Interviewer: The target is an FHA domain containing protein, with this sequence: MIICSNCASRQLDGTIFCAECGASLIDASPSESTRELHPGAIESHDPLPVSGPLPADDAQTAHMVTLVVVSSRRRIEVNLSDEALIGRADPTRGIMPDIDLGPFGGYDAGVSRRHAILSYHNGAYRVEDLGSANGTFVNGRQIKPMCATPVKHGDEIMCGTLLLRLEARNRQR

The starting design is a 76-residue minibinder: SAYFRRAIRRLARRQRYMMPGVEDVDDETILLFARARIEEVREDPGLSREQRRRLIRLVQDFLIWFFREKARRRNQ

In silico complex, binder last:
């Protein structure tokens, strides 16, 4: 039994986040990287995210968005529905981002294989850094990792040192 | 519910992005992702206490699965 340091609720051993308040129960613990909660447990129906198609109930119609590589003025056309992975491909590891910056100088610019996500939801675009080695910047400000930051037409997104401009002029309905 | 389906979709998408080469993904990277999801749940005034508990549990289950799968592939 673990006592949450934030709310004092009792939690089962091996709990990573408190079920009551959400506080991390393994914060600042360097020895805790993986945990087997039930080493002798039968492999049963864990409520795992499934492989395969996403639920279709909230699917959006895809639309065209352009990312312009500012230095070369090369254009990357993105057929975006809800989100697209930005990075540089590594086919030997099976890493194939939807937006591959490798051919556009991404290797020298310090673009990570999984660098950022460009997303569209409810009429708004966002970019989310995935803990990239060299960071993601929107209009010159580094964005917080794993937090989706609003972006709009004309905004500049820098992945490492590779500068991109978002062009999302008009979206057909 | 729509909250639960959206949360599952987001986790499933992240699973797909992370599984190729998963043995090389830093533990801190996936913990950072999970902490951000928990903070979103804690800060959303539209969620009931029960919805918060369920969503936090979902993120917890995803982490446990992810670390087990990462360990399994490292032993191959």
């Amino acid at each position: 039994m673990i006592i949450c340091s934030n709310c004092a609720s009792r939690q089962l051993d091996g709990t990573i986040f408190c079920a009551e308040c959400g506080a991390s129960l393994i914060d600042a613990s360097p020895s805790e990287s993986t945990r087997e909660l039930h080493p002798g447990a039968i492999e049963s129906h864990d409520p795992l995210p499934v492989s395969g198609p996403l639920p279709a109930d909230d699917a959006q119609t895809a639309h065209m968005v352009t990312l312009v590589v500012v230095s070369s003025r090369r254009r990357i056309e993105v057929n975006l529905s809800d989100e697209a992975l930005i990075g540089r491909a590594d086919p030997t590891r099976g890493i194939m981002p939807d937006i591959d910056l490798g051919p556009f100088g991404g290797y020298d610019a310090g673009v990570s294989r999984r660098h950022a996500i460009l997303s569209y939801h409810n009429g708004a675009y966002r970019v989310e850094d995935l803990g990239s080695a060299n960071g993601t910047f929107v209009n010159g400000r580094q964005i917080k990792p794993m937090c989706a930051t609003p972006v709009k037409h004309g905004d500049e997104i820098m992945c490492g040192t590779l500068l991109l401009r978002l062009e999302a002029r008009n979206r057909q309905r | 519910s729509a909250y639960f389906r959206r949360a599952i979709r987001r986790l499933a998408r992240r699973q797909r992005y992370m599984m190729p080469g998963v043995e090389d993904v830093d533990d801190e990277t996936i913990l950072l992702f999970a902490r951000a999801r928990i903070e979103e749940v804690r800060e959303d005034p539209g969620l009931s206490r029960e919805q918060r508990r369920r969503l936090i549990r979902l993120v917890q289950d995803f982490l446990i699965w992810f670390f087990r799968e990462k360990a399994r592939r490292r032993n191959q």

How does it sit?

Designer: All three helices meet the target. Helix 1 pairs arginines with the target's Asp82, Glu83 and Glu128, and the following loop reaches its Arg93 and Arg114. Helix 2 lies against target Phe17 and Met146, while helix 3 runs along target Thr15 to Glu20. These structures and the binding effects that follow are plausible, but they are computed, not measured.

Interviewer: What does Met18Asp do in helix 1?

Designer: It is predicted to diminish binding sharply. The methionine only grazes target Arg114, and the mutant cannot be placed reliably. Aspartate might seem a good partner for arginine, so the contacts don't explain this; perhaps the site needs a nonpolar side chain.

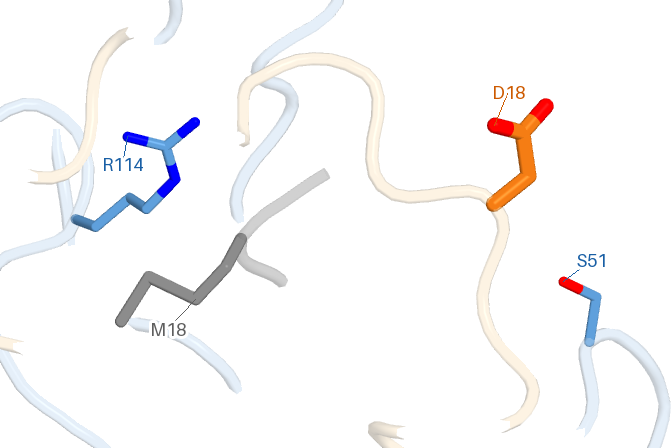
Met18Asp overlaid on the earlier pose near target Ser51 and Arg114, with the old side chain gray, the new one orange and target residues blue. Throughout, dashed lines are the polar contacts of just the one model drawn; a bond that most other predictions lack is treated as absent in the text.

Interviewer: And Arg10Glu with Ala34Glu?

Designer: That mutant is a far poorer predicted binder, with no dependable placement. Originally, Arg10 forms a salt bridge with target Glu128 and Ala34 touches target Phe17. Glutamate probably suits neither an acidic nor an aromatic neighbor, though either substitution could be responsible.

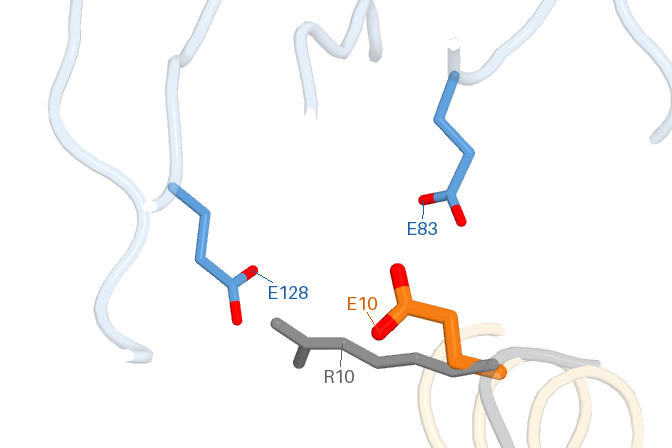
Arg10Glu overlaid on the earlier pose, with target Glu83 and Glu128.

Interviewer: What about Phe67Gln in helix 3?

Designer: It is predicted to boost binding greatly, and becomes the running best. The side chain trades target Thr34 for Leu37. Elsewhere, binder Glu23 and Asp24 gain salt bridges to target Arg93 and Arg113, while binder Arg10 loses its bridge. The benefit may come from this wider adjustment.

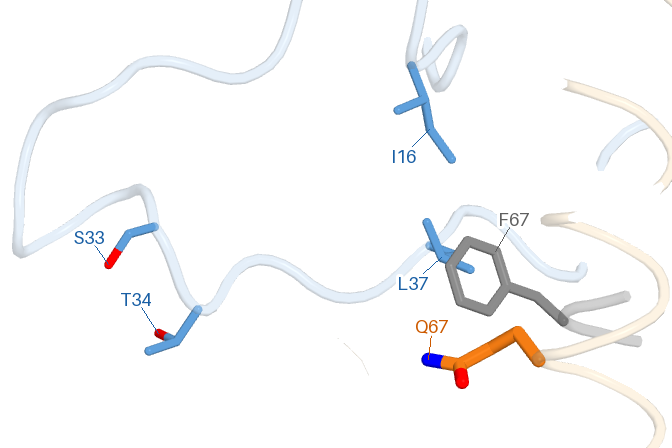
Phe67Gln with target Ile16, Ser33, Thr34 and Leu37.

Interviewer: Suppose we add Gln15Met and Gln60Asn?

Designer: The result is a better predicted binder, and both carry forward. Position 15 gives up a faint contact with target Pro49. In helix 3, Gln60 hydrogen-bonds to the backbone of target Phe17, whereas asparagine bonds to both Ile16 and Phe17. The shorter amide may fit better, but its effect isn't isolated.

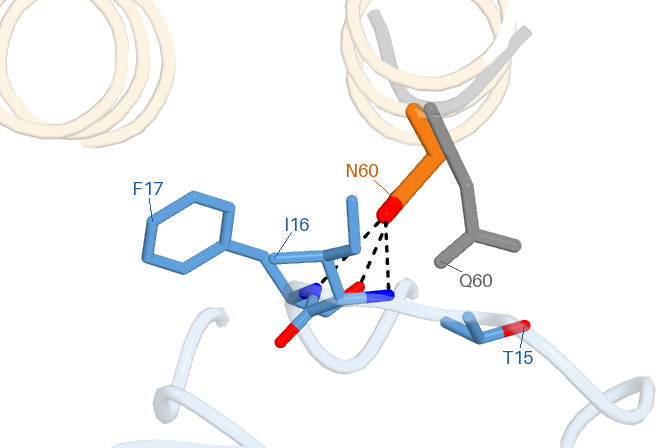
Gln60Asn with target Thr15, Ile16 and Phe17.

Interviewer: How does Asp24Asn fare in the loop?

Designer: It makes a poorer predicted binder than the running best. Aspartate forms salt bridges with target Arg93 and Arg113; asparagine merely rests against Arg93, and binder Glu23 loses its bridge too. Since the shape hardly changes, the negative charge is probably what matters.

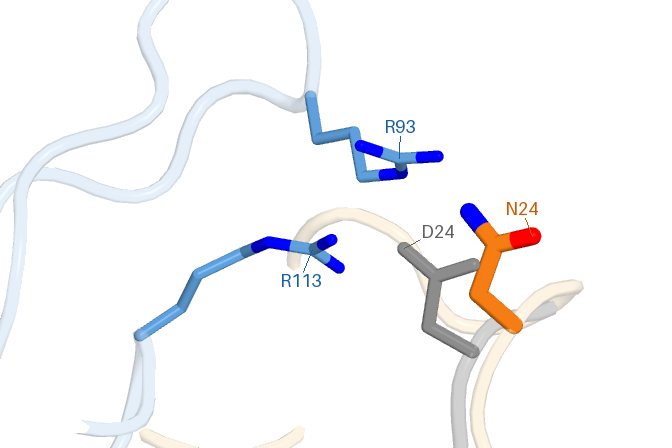
Asp24Asn with target Arg93 and Arg113.

Interviewer: And Asn60Phe with Arg68Phe, both in helix 3?

Designer: Together they are predicted to diminish binding severely. Phe60 spreads over target Thr15 through Ala19, and Phe68 firms up light contacts with target Leu37 and Ile42. But Asn60's hydrogen bonds to the target backbone disappear, and the added packing apparently cannot replace them.

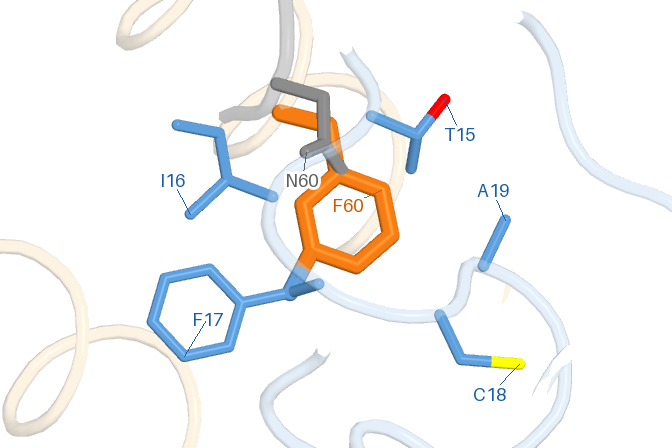
Asn60Phe with target Thr15, Ile16, Phe17, Cys18 and Ala19.

Interviewer: What happens with Arg42Glu and Asn60Leu?

Designer: This is a much poorer predicted binder. Arg42, in helix 2, had hydrogen-bonded to the backbone of target Cys21, and Asn60 to that of Ile16 and Phe17. Neither replacement keeps a steady contact, and the binder sits differently. Those bonds may hold it in register, and neither new side chain can donate them.

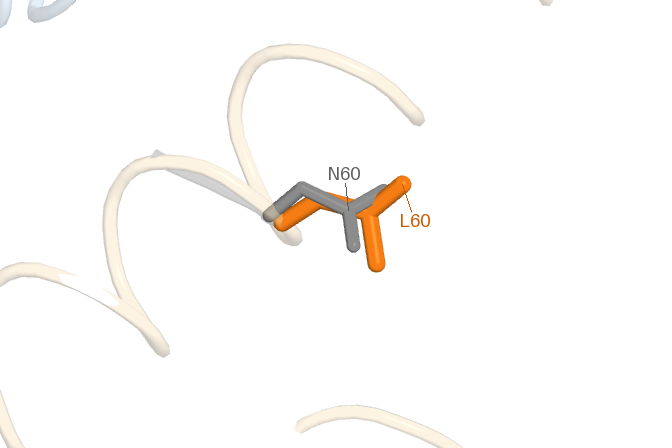
Asn60Leu with the earlier binder overlaid on the new pose, and no target residue near enough to draw.

Interviewer: What about Gly21Tyr in the loop?

Designer: Predicted binding diminishes greatly. Glycine's backbone hydrogen-bonds to target Arg114; tyrosine instead leans on Arg114 and Ile95. Next door, binder Pro20 loses its own bond to Arg114 and its contacts with target Gly94 and Ile95. The loop probably needs glycine's small size or flexibility.

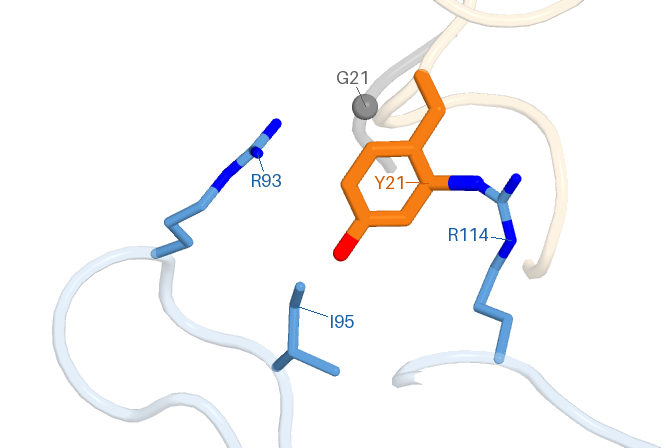
Gly21Tyr with target Arg93, Ile95 and Arg114.

Interviewer: And Asp61Gln in helix 3?

Designer: Predicted binding is essentially unchanged, so the running best stays. The side chain exchanges contact with target Leu48 for Ser44, apparently an even trade.

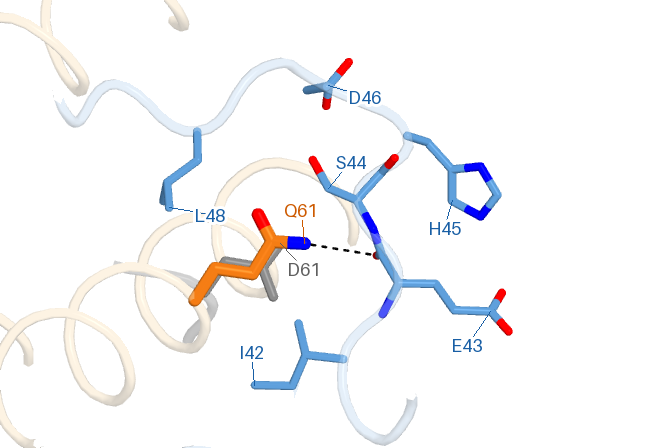
Asp61Gln with target Ile42 through Asp46, and Leu48.

Interviewer: How about Leu32Tyr and Ala36Arg in helix 2?

Designer: They give a far poorer predicted binder. Both original residues touch target Met146. Their replacements keep that contact and add hydrogen bonds to the target backbone at Pro145 and Met146. However, binder Asp24 no longer nestles against target Arg93 and Arg113. Extra bulk here may unsettle the loop, though the contacts don't fully explain so large a drop.

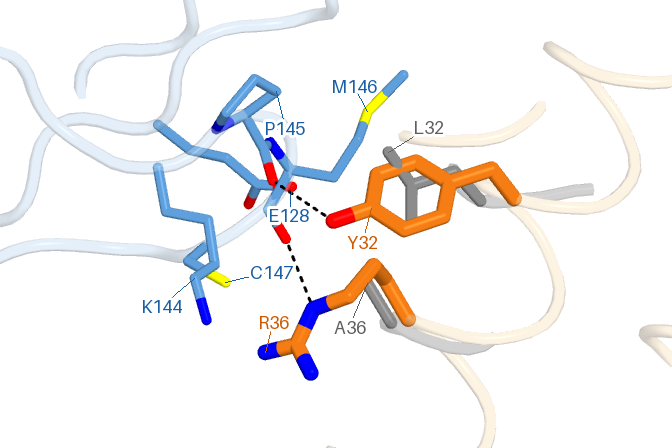
Leu32Tyr and Ala36Arg with target Glu128 and Lys144 through Cys147.

Interviewer: What do Arg16Gln and Arg53Phe do?

Designer: They leave predicted binding about level and aren't kept. In helix 1, glutamine preserves arginine's hydrogen bonds to the backbone of target Val50 and Gly52, losing the one to Pro49. In helix 3, position 53 swaps a salt bridge with target Glu20 for contact with Ala19. Both may be tolerated, or their effects may cancel.

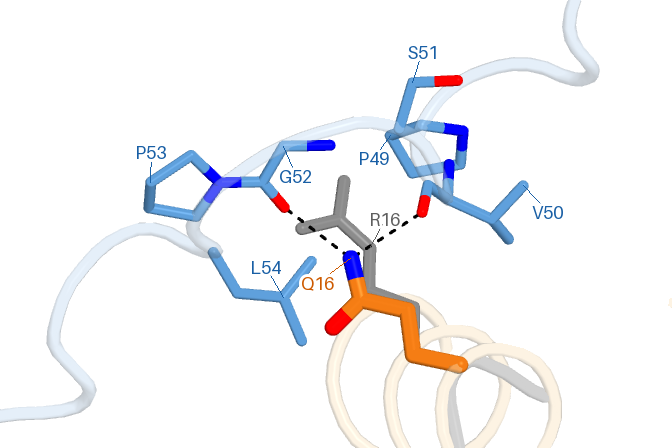
Arg16Gln with target Pro49 through Leu54.

Interviewer: And Asp61Tyr?

Designer: That substitution is predicted to diminish binding. The side chain leaves target Leu48 for Ile42 and Asp46, and binder Leu31 loses contact with target Ile26. That loss also occurs with the harmless glutamine, so the ring's bulk is a likelier cause.

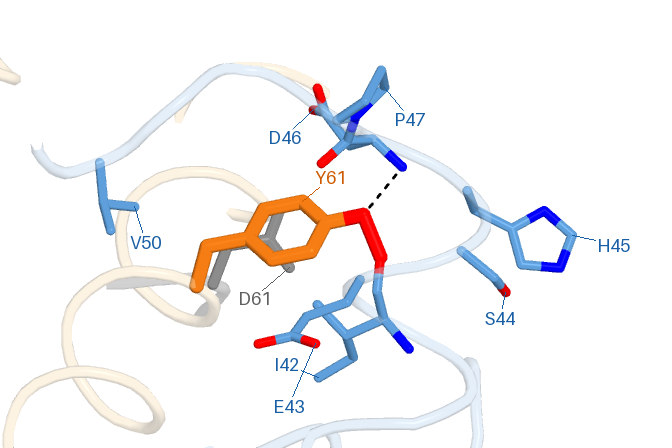
Asp61Tyr with target Ile42 through Pro47, and Val50.

Interviewer: What about Arg13Leu with Arg16Ala in helix 1?

Designer: The mutant is a poorer predicted binder. Arg13 had touched target Glu83 and formed a salt bridge with Asp98; leucine meets Leu54 instead. Alanine loses all of Arg16's hydrogen bonds to the target backbone. This face seems to favor long polar side chains, though the two effects can't be separated.

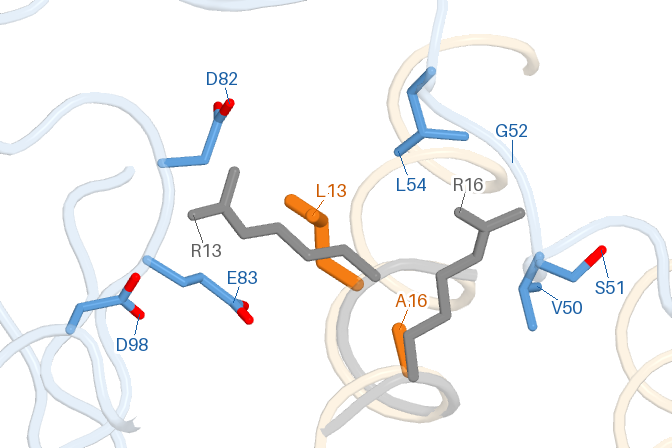
Arg16Ala and Arg13Leu with target Val50, Gly52, Leu54, Asp82, Glu83 and Asp98.

Interviewer: And Ala12Phe with Met19Phe, on the same helix?

Designer: They are predicted to diminish binding. Alanine only skims the target, whereas Phe12 lies against its Leu48, Pro49 and Pro55. But position 19 loses its hold on target Val50, and binder Asp24 sits less snugly against target Arg113. Those losses may outweigh the gain.

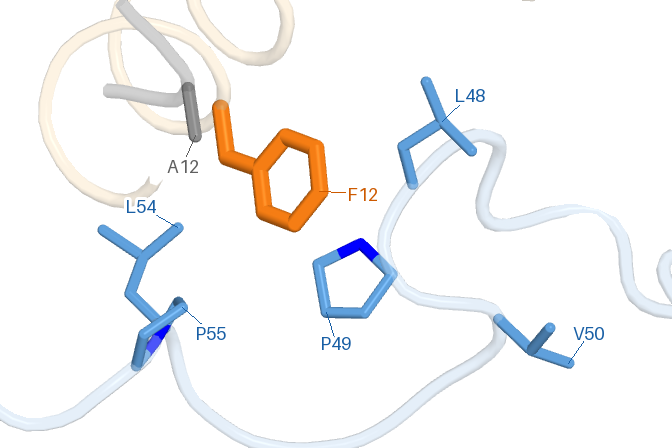
Ala12Phe with target Leu48, Pro49, Val50, Leu54 and Pro55.

Interviewer: How do Met15Thr and Ile64Leu fare?

Designer: They make a much poorer predicted binder, whose position on the target is uncertain. Beforehand, Met15 has no lasting target contact and Ile64 touches target Ile42, which explains little. Threonine might weaken helix 1, but that is conjecture.

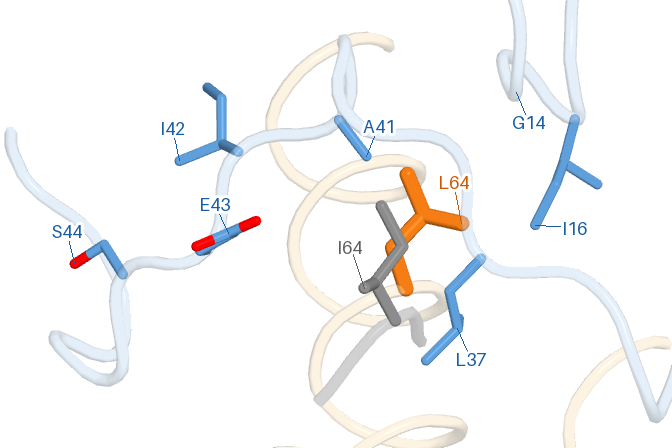
Ile64Leu with target Gly14, Ile16, Leu37 and Ala41 through Ser44.

Interviewer: What about Met18Phe with Ile38Val?

Designer: The pair is predicted to boost binding and joins the running best. Where methionine only brushed target Arg114, phenylalanine settles against both Arg114 and Leu130. In helix 2, valine keeps the contact with target Phe17 and adds Gly22. Binder Ile56 also reaches Phe17, as binder Leu31 leaves it. Improved nonpolar fit is plausible, but neither substitution can take sole credit.

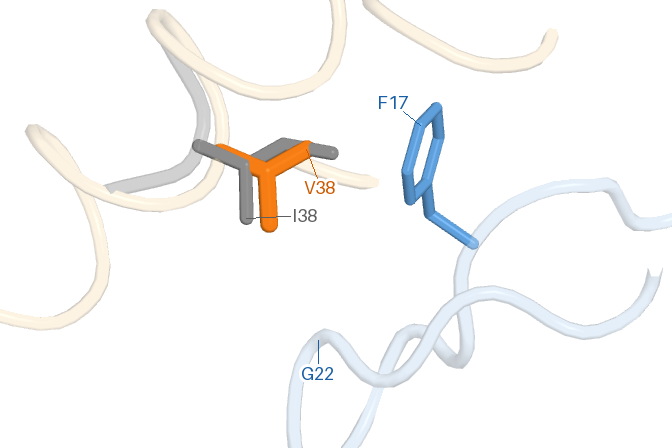
Ile38Val with target Phe17 and Gly22.

Interviewer: And Ile64Trp in helix 3?

Designer: Predicted binding stays about the same, so it isn't kept. Isoleucine at this stage only grazes target Gly14 and His38, while tryptophan rests on Ile42. The larger surface brings no evident advantage.

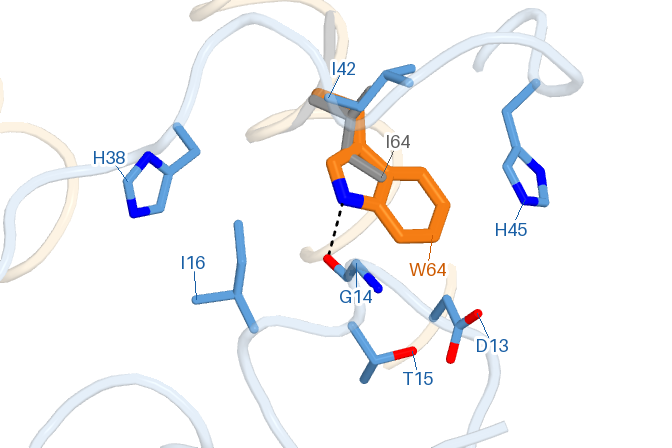
Ile64Trp with target Asp13 through Ile16, His38, Ile42 and His45.

Interviewer: Which design comes out best overall?

Designer: The one carrying Gln15Met, Met18Phe, Ile38Val, Gln60Asn and Phe67Gln. It is a far better predicted binder than the start, with a confidently modelled interface.

Its sequence is: SAYFRRAIRRLARRMRYFMPGVEDVDDETILLFARARVEEVREDPGLSREQRRRLIRLVNDFLIWFQREKARRRNQ

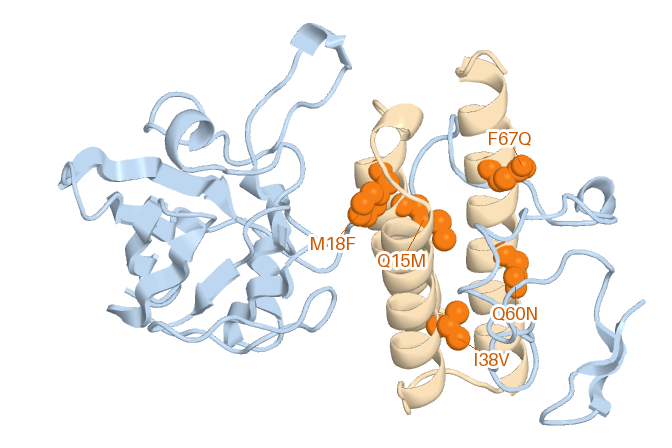
The whole final complex, with the target pale blue, the binder pale orange and side chains that differ from the start as orange spheres.

Interviewer: So what does this target want from a binder?

Designer: The predictions favor matched charges. Binder arginines at 9, 13, 14 and 37 face the target's Asp82, Glu83 and Glu128, while acidic residues at 23 and especially 24 meet its Arg93 and Arg113. They also favor hydrogen-bond donors facing exposed target backbone: asparagine at binder position 60, arginine at 42, and arginine or glutamine at 16, although that evidence comes from paired substitutions.

Target Phe17 is best surrounded by nonpolar side chains, here binder Ala34, Val38, Ile56 and Leu63, and binder Phe18 appears to suit target Arg114 and Leu130. Glutamine in place of phenylalanine at binder position 67 gives the clearest single predicted gain.

On the binder, the predictions argue against aspartate at 18, bulk at Gly21, neutralizing Asp24 and tyrosine at 61. Less directly, they disfavor hydrophobic residues at 60, glutamates at 10 and 34, and enlarging 32 and 36 together. Added contact tends not to pay when it costs the existing salt bridges and backbone hydrogen bonds.